# Reshaping a Three-Helix Minibinder Against a Bacterial Fic Protein

The target is a bacterial Fic protein, "filamentation induced by cAMP"; the sequence used here may be only one of its domains. Many Fic proteins modify other proteins by attaching AMP to them.

Target sequence: MHLLNGIRGDNPDWYLWIKFFLECCERMTSKLIEKMKNAEQLAKECLSKCRLDTEKKVWMYTFQKTYCKVSDFDSSIGSTITVRKALNSLSDKGLLFVDKEVKRNRIYRNYDLLRILQN

The binder is a 64-residue minibinder made of three helices.

Starting binder sequence: SERLRREVREAVAIVESAQRAASSGRARSLFQEVIDYLRNAEPESQKVYLIVVGRFLAEVALHQ

Here is the predicted structure of the unmutated complex.
Amino acid sequence: MHLLNGIRGDNPDWYLWIKFFLECCERMTSKLIEKMKNAEQLAKECLSKCRLDTEKKVWMYTFQKTYCKVSDFDSSIGSTITVRKALNSLSDKGLLFVDKEVKRNRIYRNYDLLRILQN
Amino acid sequence: SERLRREVREAVAIVESAQRAASSGRARSLFQEVIDYLRNAEPESQKVYLIVVGRFLAEVALHQ
């Protein structure tokens, strides 16, 4: 997946957006820097709480896809059983959130990342 | 990896374009800080930064 595809369309008016940001550029850019720093710190938190390589790979995938299911993971990351165990381990550690009452097709959510991106 | 390097270059080019349009020296300095983070960070941090920059720019585009 190309991380920037959502903004690279053929819209010729894209540069008008830059012009309209001139008065607000400082505030918005400061917020962007804060989000970058906070997201980096959050990403590194797994390194202190997780020992398994699969847990680290699954954690980083939730930065690309913040709401995810076991079936979303490529087999190169791990088997379905291994990925499920990693998702549940991350949830038990407080890094991901899941509705424990849901038994099938559980959705795991990186709420801390969502909070960073929305603020 | 080659894909990561390409995406970093593309992200930097977009931020540089915004930097050139900025009317404030402070805004240009802050954009330079973003560029430096993108260029100089370890690969895993670069991946995180690309996500954040991409989301930021997508939100800007949605205000069209």

The site is a helical surface that mixes greasy and charged residues. In the starting complex, target residues Met28, Leu32, Ile33, Met36, Phe63 and Leu117 offer hydrophobic contact, while target Glu26, Lys35, Lys37 and Glu40 bring charge. The binder meets them mainly through helices 2 and 3. Binder Arg26 pairs with target Glu26, binder Val34 lies among target Leu32, Ile33 and Met36, and binder Tyr49 reaches target Met36 and Glu40.

Every structure and every verdict on binding below is computed; none comes from an experiment. Each design is compared with the working design, the best one so far, which at first is the starting binder.

## E7A and A27K

This design changes two helical positions. Binder Glu7, in helix 1, has no steady contact with the target, and binder Ala27, in helix 2, only grazes target Glu26.

Predicted affinity of the binder for the target decreases following E7A and A27K, so the working design stays as it was. Lys27 now lies against target Glu26, but the binder shifts, and Arg26 and Leu30 lose their packing against that same glutamate. One new contact with an acidic residue probably does not repay the two lost.

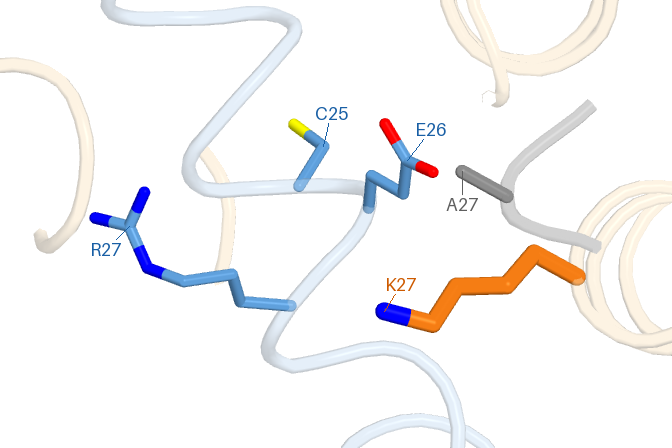
Close-up of A27K with target residues Cys25, Glu26 and Arg27; the old side chain is gray, the new one orange and the target blue. Dashes in these pictures mark polar contacts in a single prediction; the text goes by what most predictions agree on, which may be fewer bonds.

## L30Y and R55M

Binder Leu30, in helix 2, packs against target Glu26, Thr29 and Ile33. Binder Arg55, in helix 3, rests on target Leu117.

When L30Y and R55M are modeled together, the complex is predicted to be destabilized, and neither mutation is kept. Tyr30 touches target Thr29, Ser30 and Ile33 but not Glu26, while Met55 keeps its contact with Leu117. The binder shifts, and Ser23 gains hydrogen bonds to target Glu26 as Arg26 loses its packing there. Tyrosine's extra bulk may be part of the problem, though the pair cannot be separated.

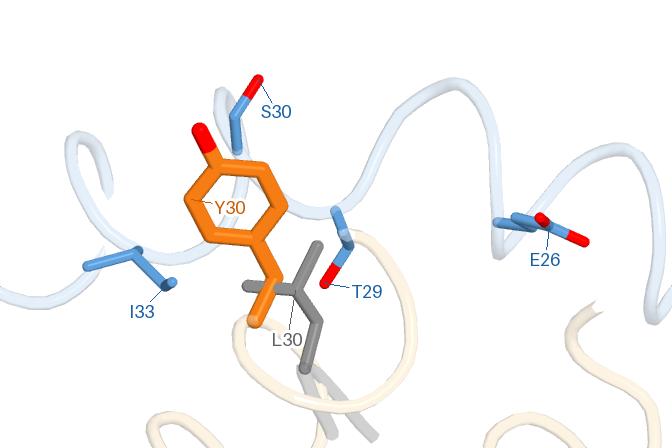
Close-up of L30Y with target residues Glu26, Thr29, Ser30 and Ile33.

## R26F and E59Q

Binder Arg26, at the start of helix 2, packs against target Glu26 and forms a salt bridge with it. Binder Glu59, in helix 3, just brushes target Leu117.

The pair R26F and E59Q seems to hurt binding, according to the prediction, and the working design stands. Phe26 finds no steady contact with the target, and the binder shifts. Gln59 still makes only faint contact, now with target Lys35 as well as Leu117. An uncharged ring cannot replace the salt bridge, which is a likely reason for the loss.

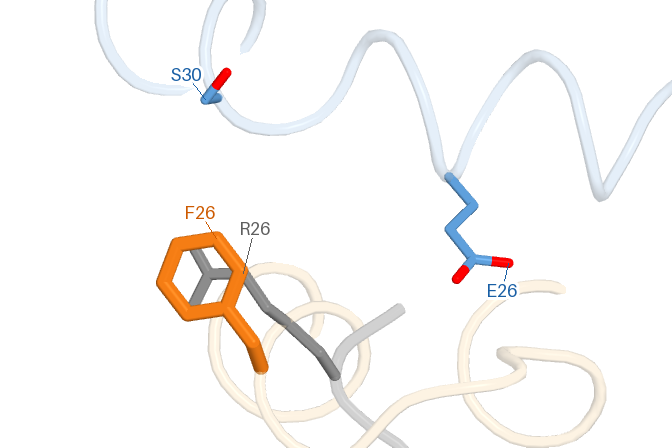
Close-up of R26F with target residues Glu26 and Ser30.

## L57R

Binder Leu57 sits in helix 3 and has no steady contact with the target in the working design. This mutation stands alone.

Predicted affinity decreases following L57R, and leucine remains at position 57. The new arginine does reach the target, lying against Leu3, Leu4 and Trp17, but the binder shifts. These are largely hydrophobic neighbors, and a positive charge probably gains little among them.

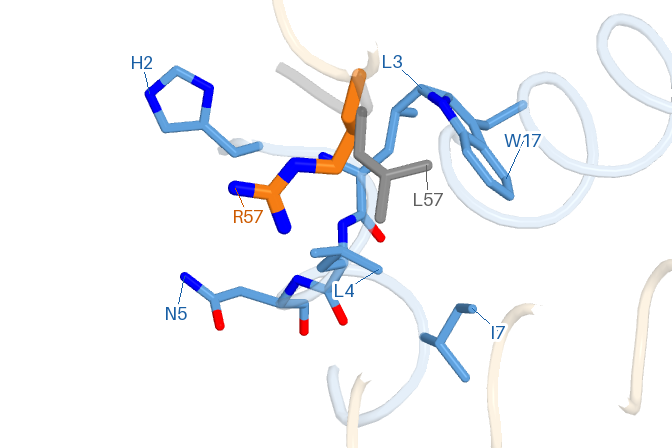
Close-up of L57R with target residues His2, Leu3, Leu4, Asn5, Ile7 and Trp17.

## A22Y and Y49Q

Binder Ala22 lies in the loop between helices 1 and 2, without steady target contact. Binder Tyr49, in helix 3, packs against target Met36 and Glu40 and hydrogen-bonds to Glu40.

When A22Y and Y49Q are modeled, the complex is predicted to be strongly destabilized, and both mutations are dropped. Tyr22 now packs against target Phe21 and Cys25. The side chain of Gln49 hydrogen-bonds to the backbone of target Met36, but contact with Glu40 is gone. Binder Leu38 and Val48 pick up contacts with target Met36 and Met60. The loss of the tyrosine's ring and its Glu40 bond may weigh more than these gains, but the two mutations were not tested apart.

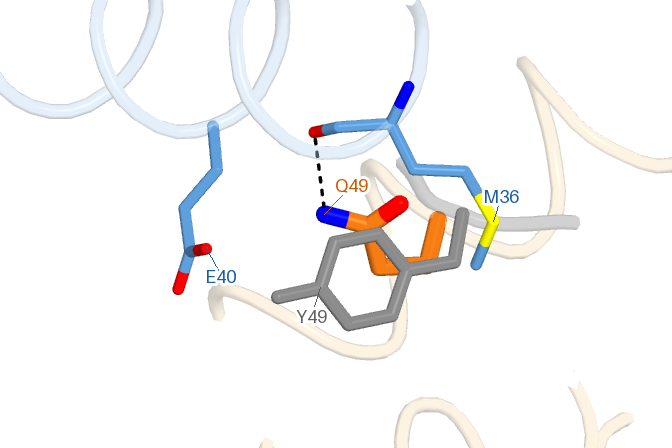
Close-up of Y49Q with target residues Met36 and Glu40.

## R26I

This design returns to binder Arg26 and its salt bridge with target Glu26, this time changing nothing else.

By prediction, R26I seems to hurt binding, and arginine stays. Ile26 has no steady contact with the target, and the binder shifts. Like phenylalanine, isoleucine carries no charge to pair with the glutamate, and here no second mutation clouds the result.

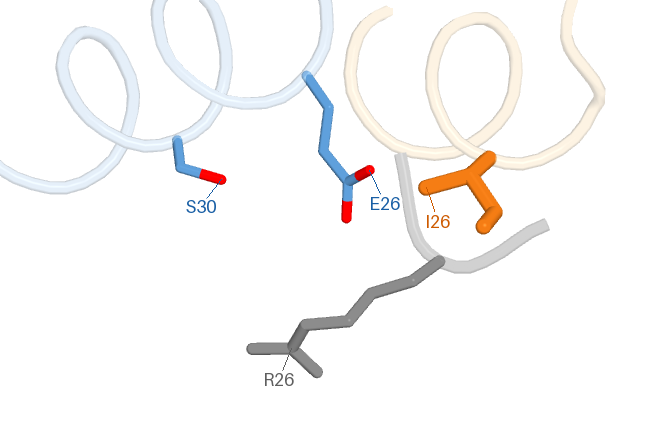
Close-up of R26I with target residues Glu26 and Ser30.

## L30W and I51M

Binder Leu30 again packs against target Glu26, Thr29 and Ile33. Binder Ile51, in helix 3, packs against target Phe63 and Gln64.

Following L30W and I51M, predicted affinity decreases sharply relative to the working design, which is kept. Trp30 touches target Thr29, Ser30 and Ile33, without Glu26. Met51 leaves Phe63 and Gln64 for target Leu113 and Leu117, and the binder shifts. Both new side chains are larger or longer than the old ones, so a poorer fit is plausible, with the blame unassigned.

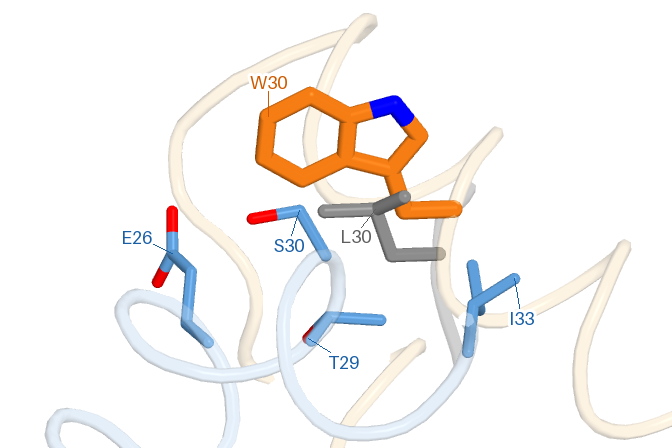
Close-up of L30W with target residues Glu26, Thr29, Ser30 and Ile33.

## A22R

Binder Ala22, the loop residue without steady target contact, is changed here by itself.

When A22R is modeled, the complex is predicted to be destabilized, and alanine is retained. The arginine makes only faint contact with target Cys25. It brings a long, charged side chain to the loop without finding an acidic partner, which may explain the result.

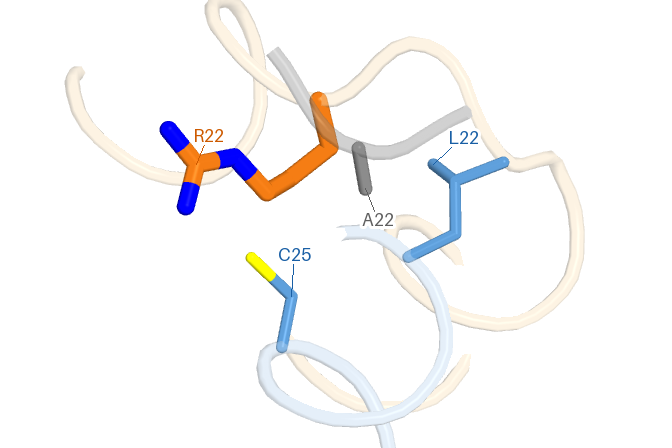
Close-up of A22R with target residues Leu22 and Cys25.

## Y37W and A61L

Binder Tyr37, in helix 2, packs against target Met36 and Lys37 and hydrogen-bonds to Lys37. Binder Ala61, near the end of helix 3, has no steady target contact.

The combination of Y37W and A61L seems to hurt binding badly in the prediction, and it is set aside. Trp37 packs against target Ile33, Met36 and Lys37 but loses the hydrogen bond, while Leu61 reaches target Trp17 and Phe21. The binder shifts: Ala21 gains contact with target Leu22 and Ser23 with Glu26, yet Arg26 and Leu30 lose their packing on Glu26. More greasy contact does not guarantee a better design, and which mutation does the harm is unknown.

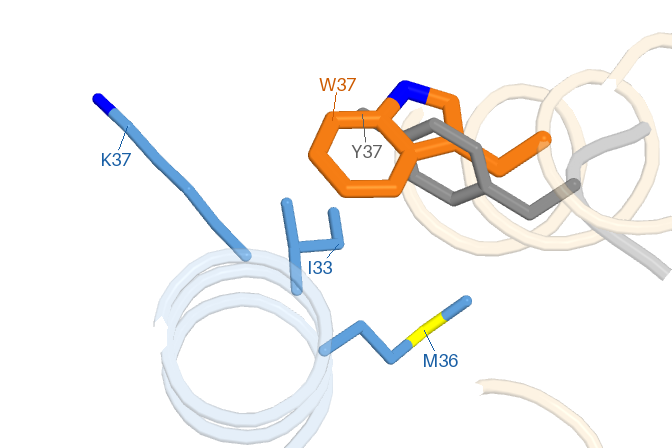
Close-up of Y37W with target residues Ile33, Met36 and Lys37.

## I51V and R55H

Both mutations lie in helix 3. Binder Ile51 packs against target Phe63 and Gln64, and binder Arg55 against target Leu117.

Predicted affinity increases following I51V and R55H, so both are carried forward into a new working design. Val51 still touches Phe63 and Gln64, and His55 still touches Leu117. Because the partners are the same, the contacts do not explain the gain or show which mutation supplies it.

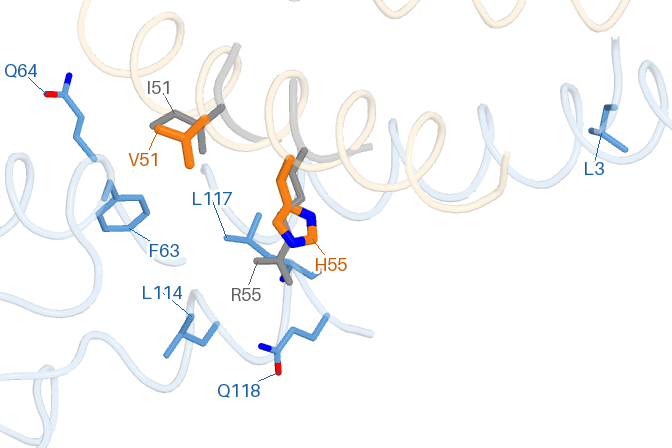
Close-up of I51V and R55H with target residues Leu3, Phe63, Gln64, Leu114, Leu117 and Gln118.

## S24W and L30M

Binder Ser24, in the loop before helix 2, hydrogen-bonds to target Glu26. Binder Leu30 packs against target Glu26, Thr29 and Ile33.

When S24W and L30M are modeled, the complex is predicted to be strongly destabilized, and the working design keeps Ser24 and Leu30. Trp24 packs against target Leu22 instead of bonding to Glu26. Met30 touches Thr29 and Ser30 but gives up Glu26 and Ile33. The lost polar contact and the lost packing may both contribute.

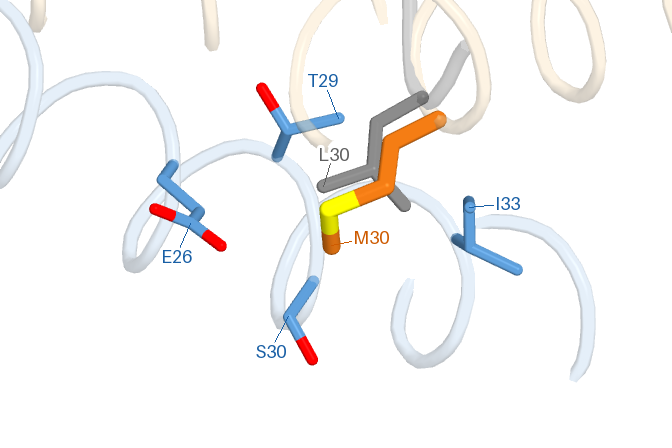
Close-up of L30M with target residues Glu26, Thr29, Ser30 and Ile33.

## V34Y and Q64I

Binder Val34, in helix 2, packs against target Leu32, Ile33 and Met36. Binder Gln64, at the chain's end, has no steady target contact.

Together, V34Y and Q64I seem to hurt binding badly, by prediction, and neither is adopted. The model does not settle on a reliable placement for this complex, so no new contacts can be read. Tyrosine is much larger than valine and carries a polar group, which may suit this greasy spot poorly.

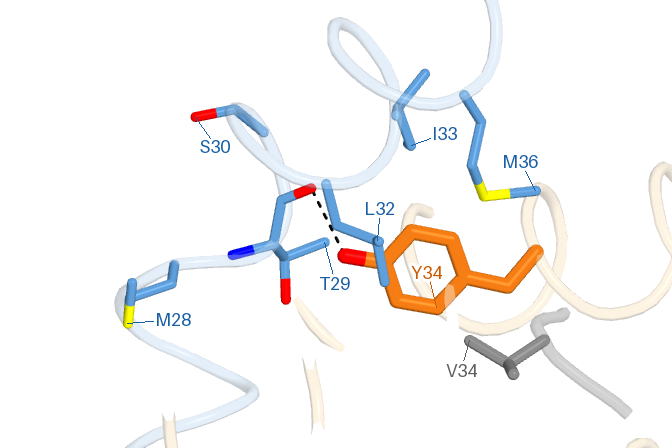
Close-up of V34Y with target residues Met28, Thr29, Ser30, Leu32, Ile33 and Met36.

## V34Y and V52Y

V34Y appears again, now with a mutation in helix 3. Binder Val52 packs against target Lys35, Met36 and Leu117.

Predicted affinity again decreases sharply following this pair, and both valines stay. The placement of the complex is once more too uncertain to list contacts. Two bulky tyrosines replace two compact valines, so crowding is a reasonable suspicion, but the share owed to V52Y is unknown.

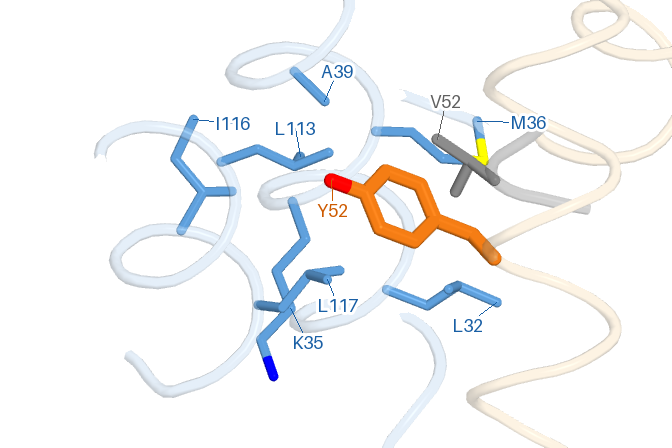
Close-up of V52Y with target residues Leu32, Lys35, Met36, Ala39, Leu113, Ile116 and Leu117.

## E33K and H55L

Binder Glu33, in helix 2, packs against target Ile33. Binder His55, carried in the working design, packs against target Leu117.

When E33K and H55L are modeled, the complex is predicted to be strongly destabilized, and the working design is unchanged. Lys33 still touches Ile33 and Leu55 still touches Leu117. Elsewhere, Ser24 loses its hydrogen bond to target Glu26 and Leu30 its packing there. Those losses may contribute, though the direct contacts at the mutated positions do not account for so large a drop.

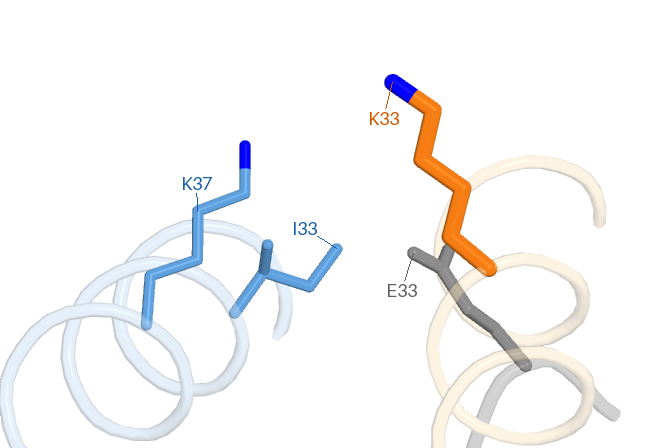
Close-up of E33K with target residues Ile33 and Lys37.

## S24Y and V51F

Binder Ser24 hydrogen-bonds to target Glu26, and binder Val51 packs against target Phe63 and Gln64.

S24Y and V51F together seem to hurt binding badly in the prediction, and serine and valine remain. No dependable placement emerges, so the new contacts are unknown. Both mutations swap a small side chain for a large aromatic one, and poor fit is a possible cause.

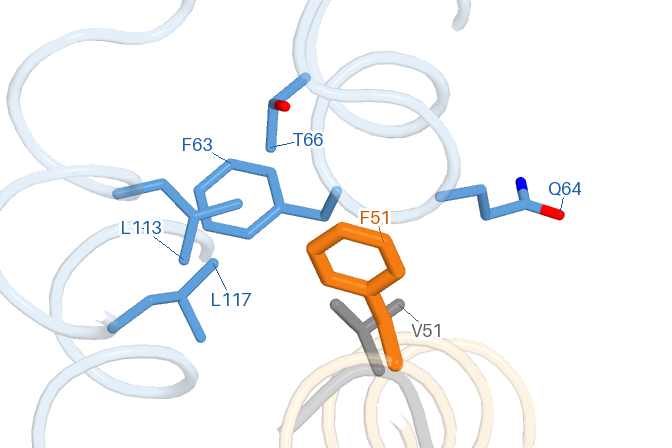
Close-up of V51F with target residues Phe63, Gln64, Thr66, Leu113 and Leu117.

## E44V

Binder Glu44, near the start of helix 3, comes only lightly into contact with target Met60. It is the sole mutation here.

Predicted affinity increases following E44V, and the mutation joins the working design. Val44 packs properly against target Met60, and the neighboring binder Glu42 gains a salt bridge with target Lys44. A hydrophobic side chain plausibly suits methionine better than a charged one does.

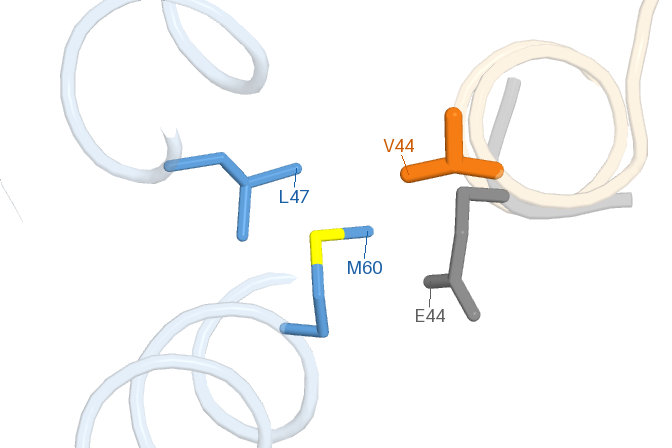
Close-up of E44V with target residues Leu47 and Met60.

## F31L and Y37R

Both mutations lie in helix 2. Binder Phe31 packs against target Thr29, and binder Tyr37 against target Met36 and Lys37.

When F31L and Y37R are modeled, the complex is predicted to be stabilized, and both mutations are carried forward. Leu31 keeps its contact with Thr29. Arg37 still packs against Met36 and Lys37 and adds a salt bridge with target Glu40, although it also sits near the like charge of Lys37. The new salt bridge may outweigh that repulsion, but F31L could also contribute.

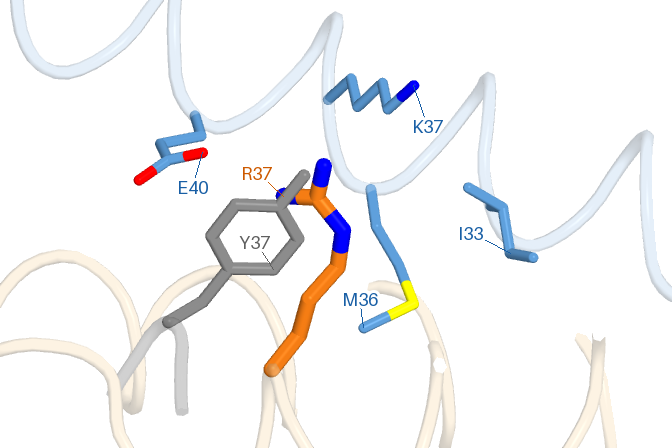
Close-up of Y37R with target residues Ile33, Met36, Lys37 and Glu40.

## The best design

The last working design is the best overall. It carries F31L, Y37R, E44V, I51V and R55H, and its predicted affinity is far better than that of the starting binder.

Final binder sequence: SERLRREVREAVAIVESAQRAASSGRARSLLQEVIDRLRNAEPVSQKVYLVVVGHFLAEVALHQ

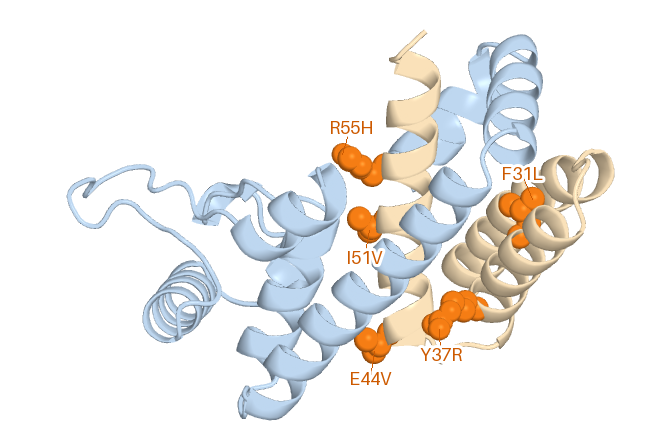
The whole final complex, with the target pale blue, the binder pale orange and the side chains that differ from the start shown as orange spheres.

## What this target wants from a binder

The predictions favor a positive charge at binder position 26, facing target Glu26. Both uncharged replacements score worse, and R26I does so alone. At position 24, a small polar serine holds a hydrogen bond to the same glutamate; both aromatic replacements accompany large losses, though always with a partner mutation.

The greasy center favors compact hydrophobic side chains. Leucine at 30 outperforms tyrosine, tryptophan and methionine, and valine at 34 outperforms tyrosine, but each test is paired. Valine also serves at 52 and 51, where larger replacements appear only in losing pairs. Valine at 44, tested alone, suits target Met60.

Around target Glu40, the predictions favor tyrosine at 49 and arginine at 37, both of which engage that acid, though neither effect is isolated. Histidine at 55 belongs to a winning pair, for reasons the contacts leave open.

What the predictions advise against is arginine at 57, among hydrophobic target residues, and arginine in the loop at 22, where alanine does better. More broadly, they warn against counting new contacts alone: several designs gain some and still score worse, often as the binder shifts and loses its hold on target Glu26.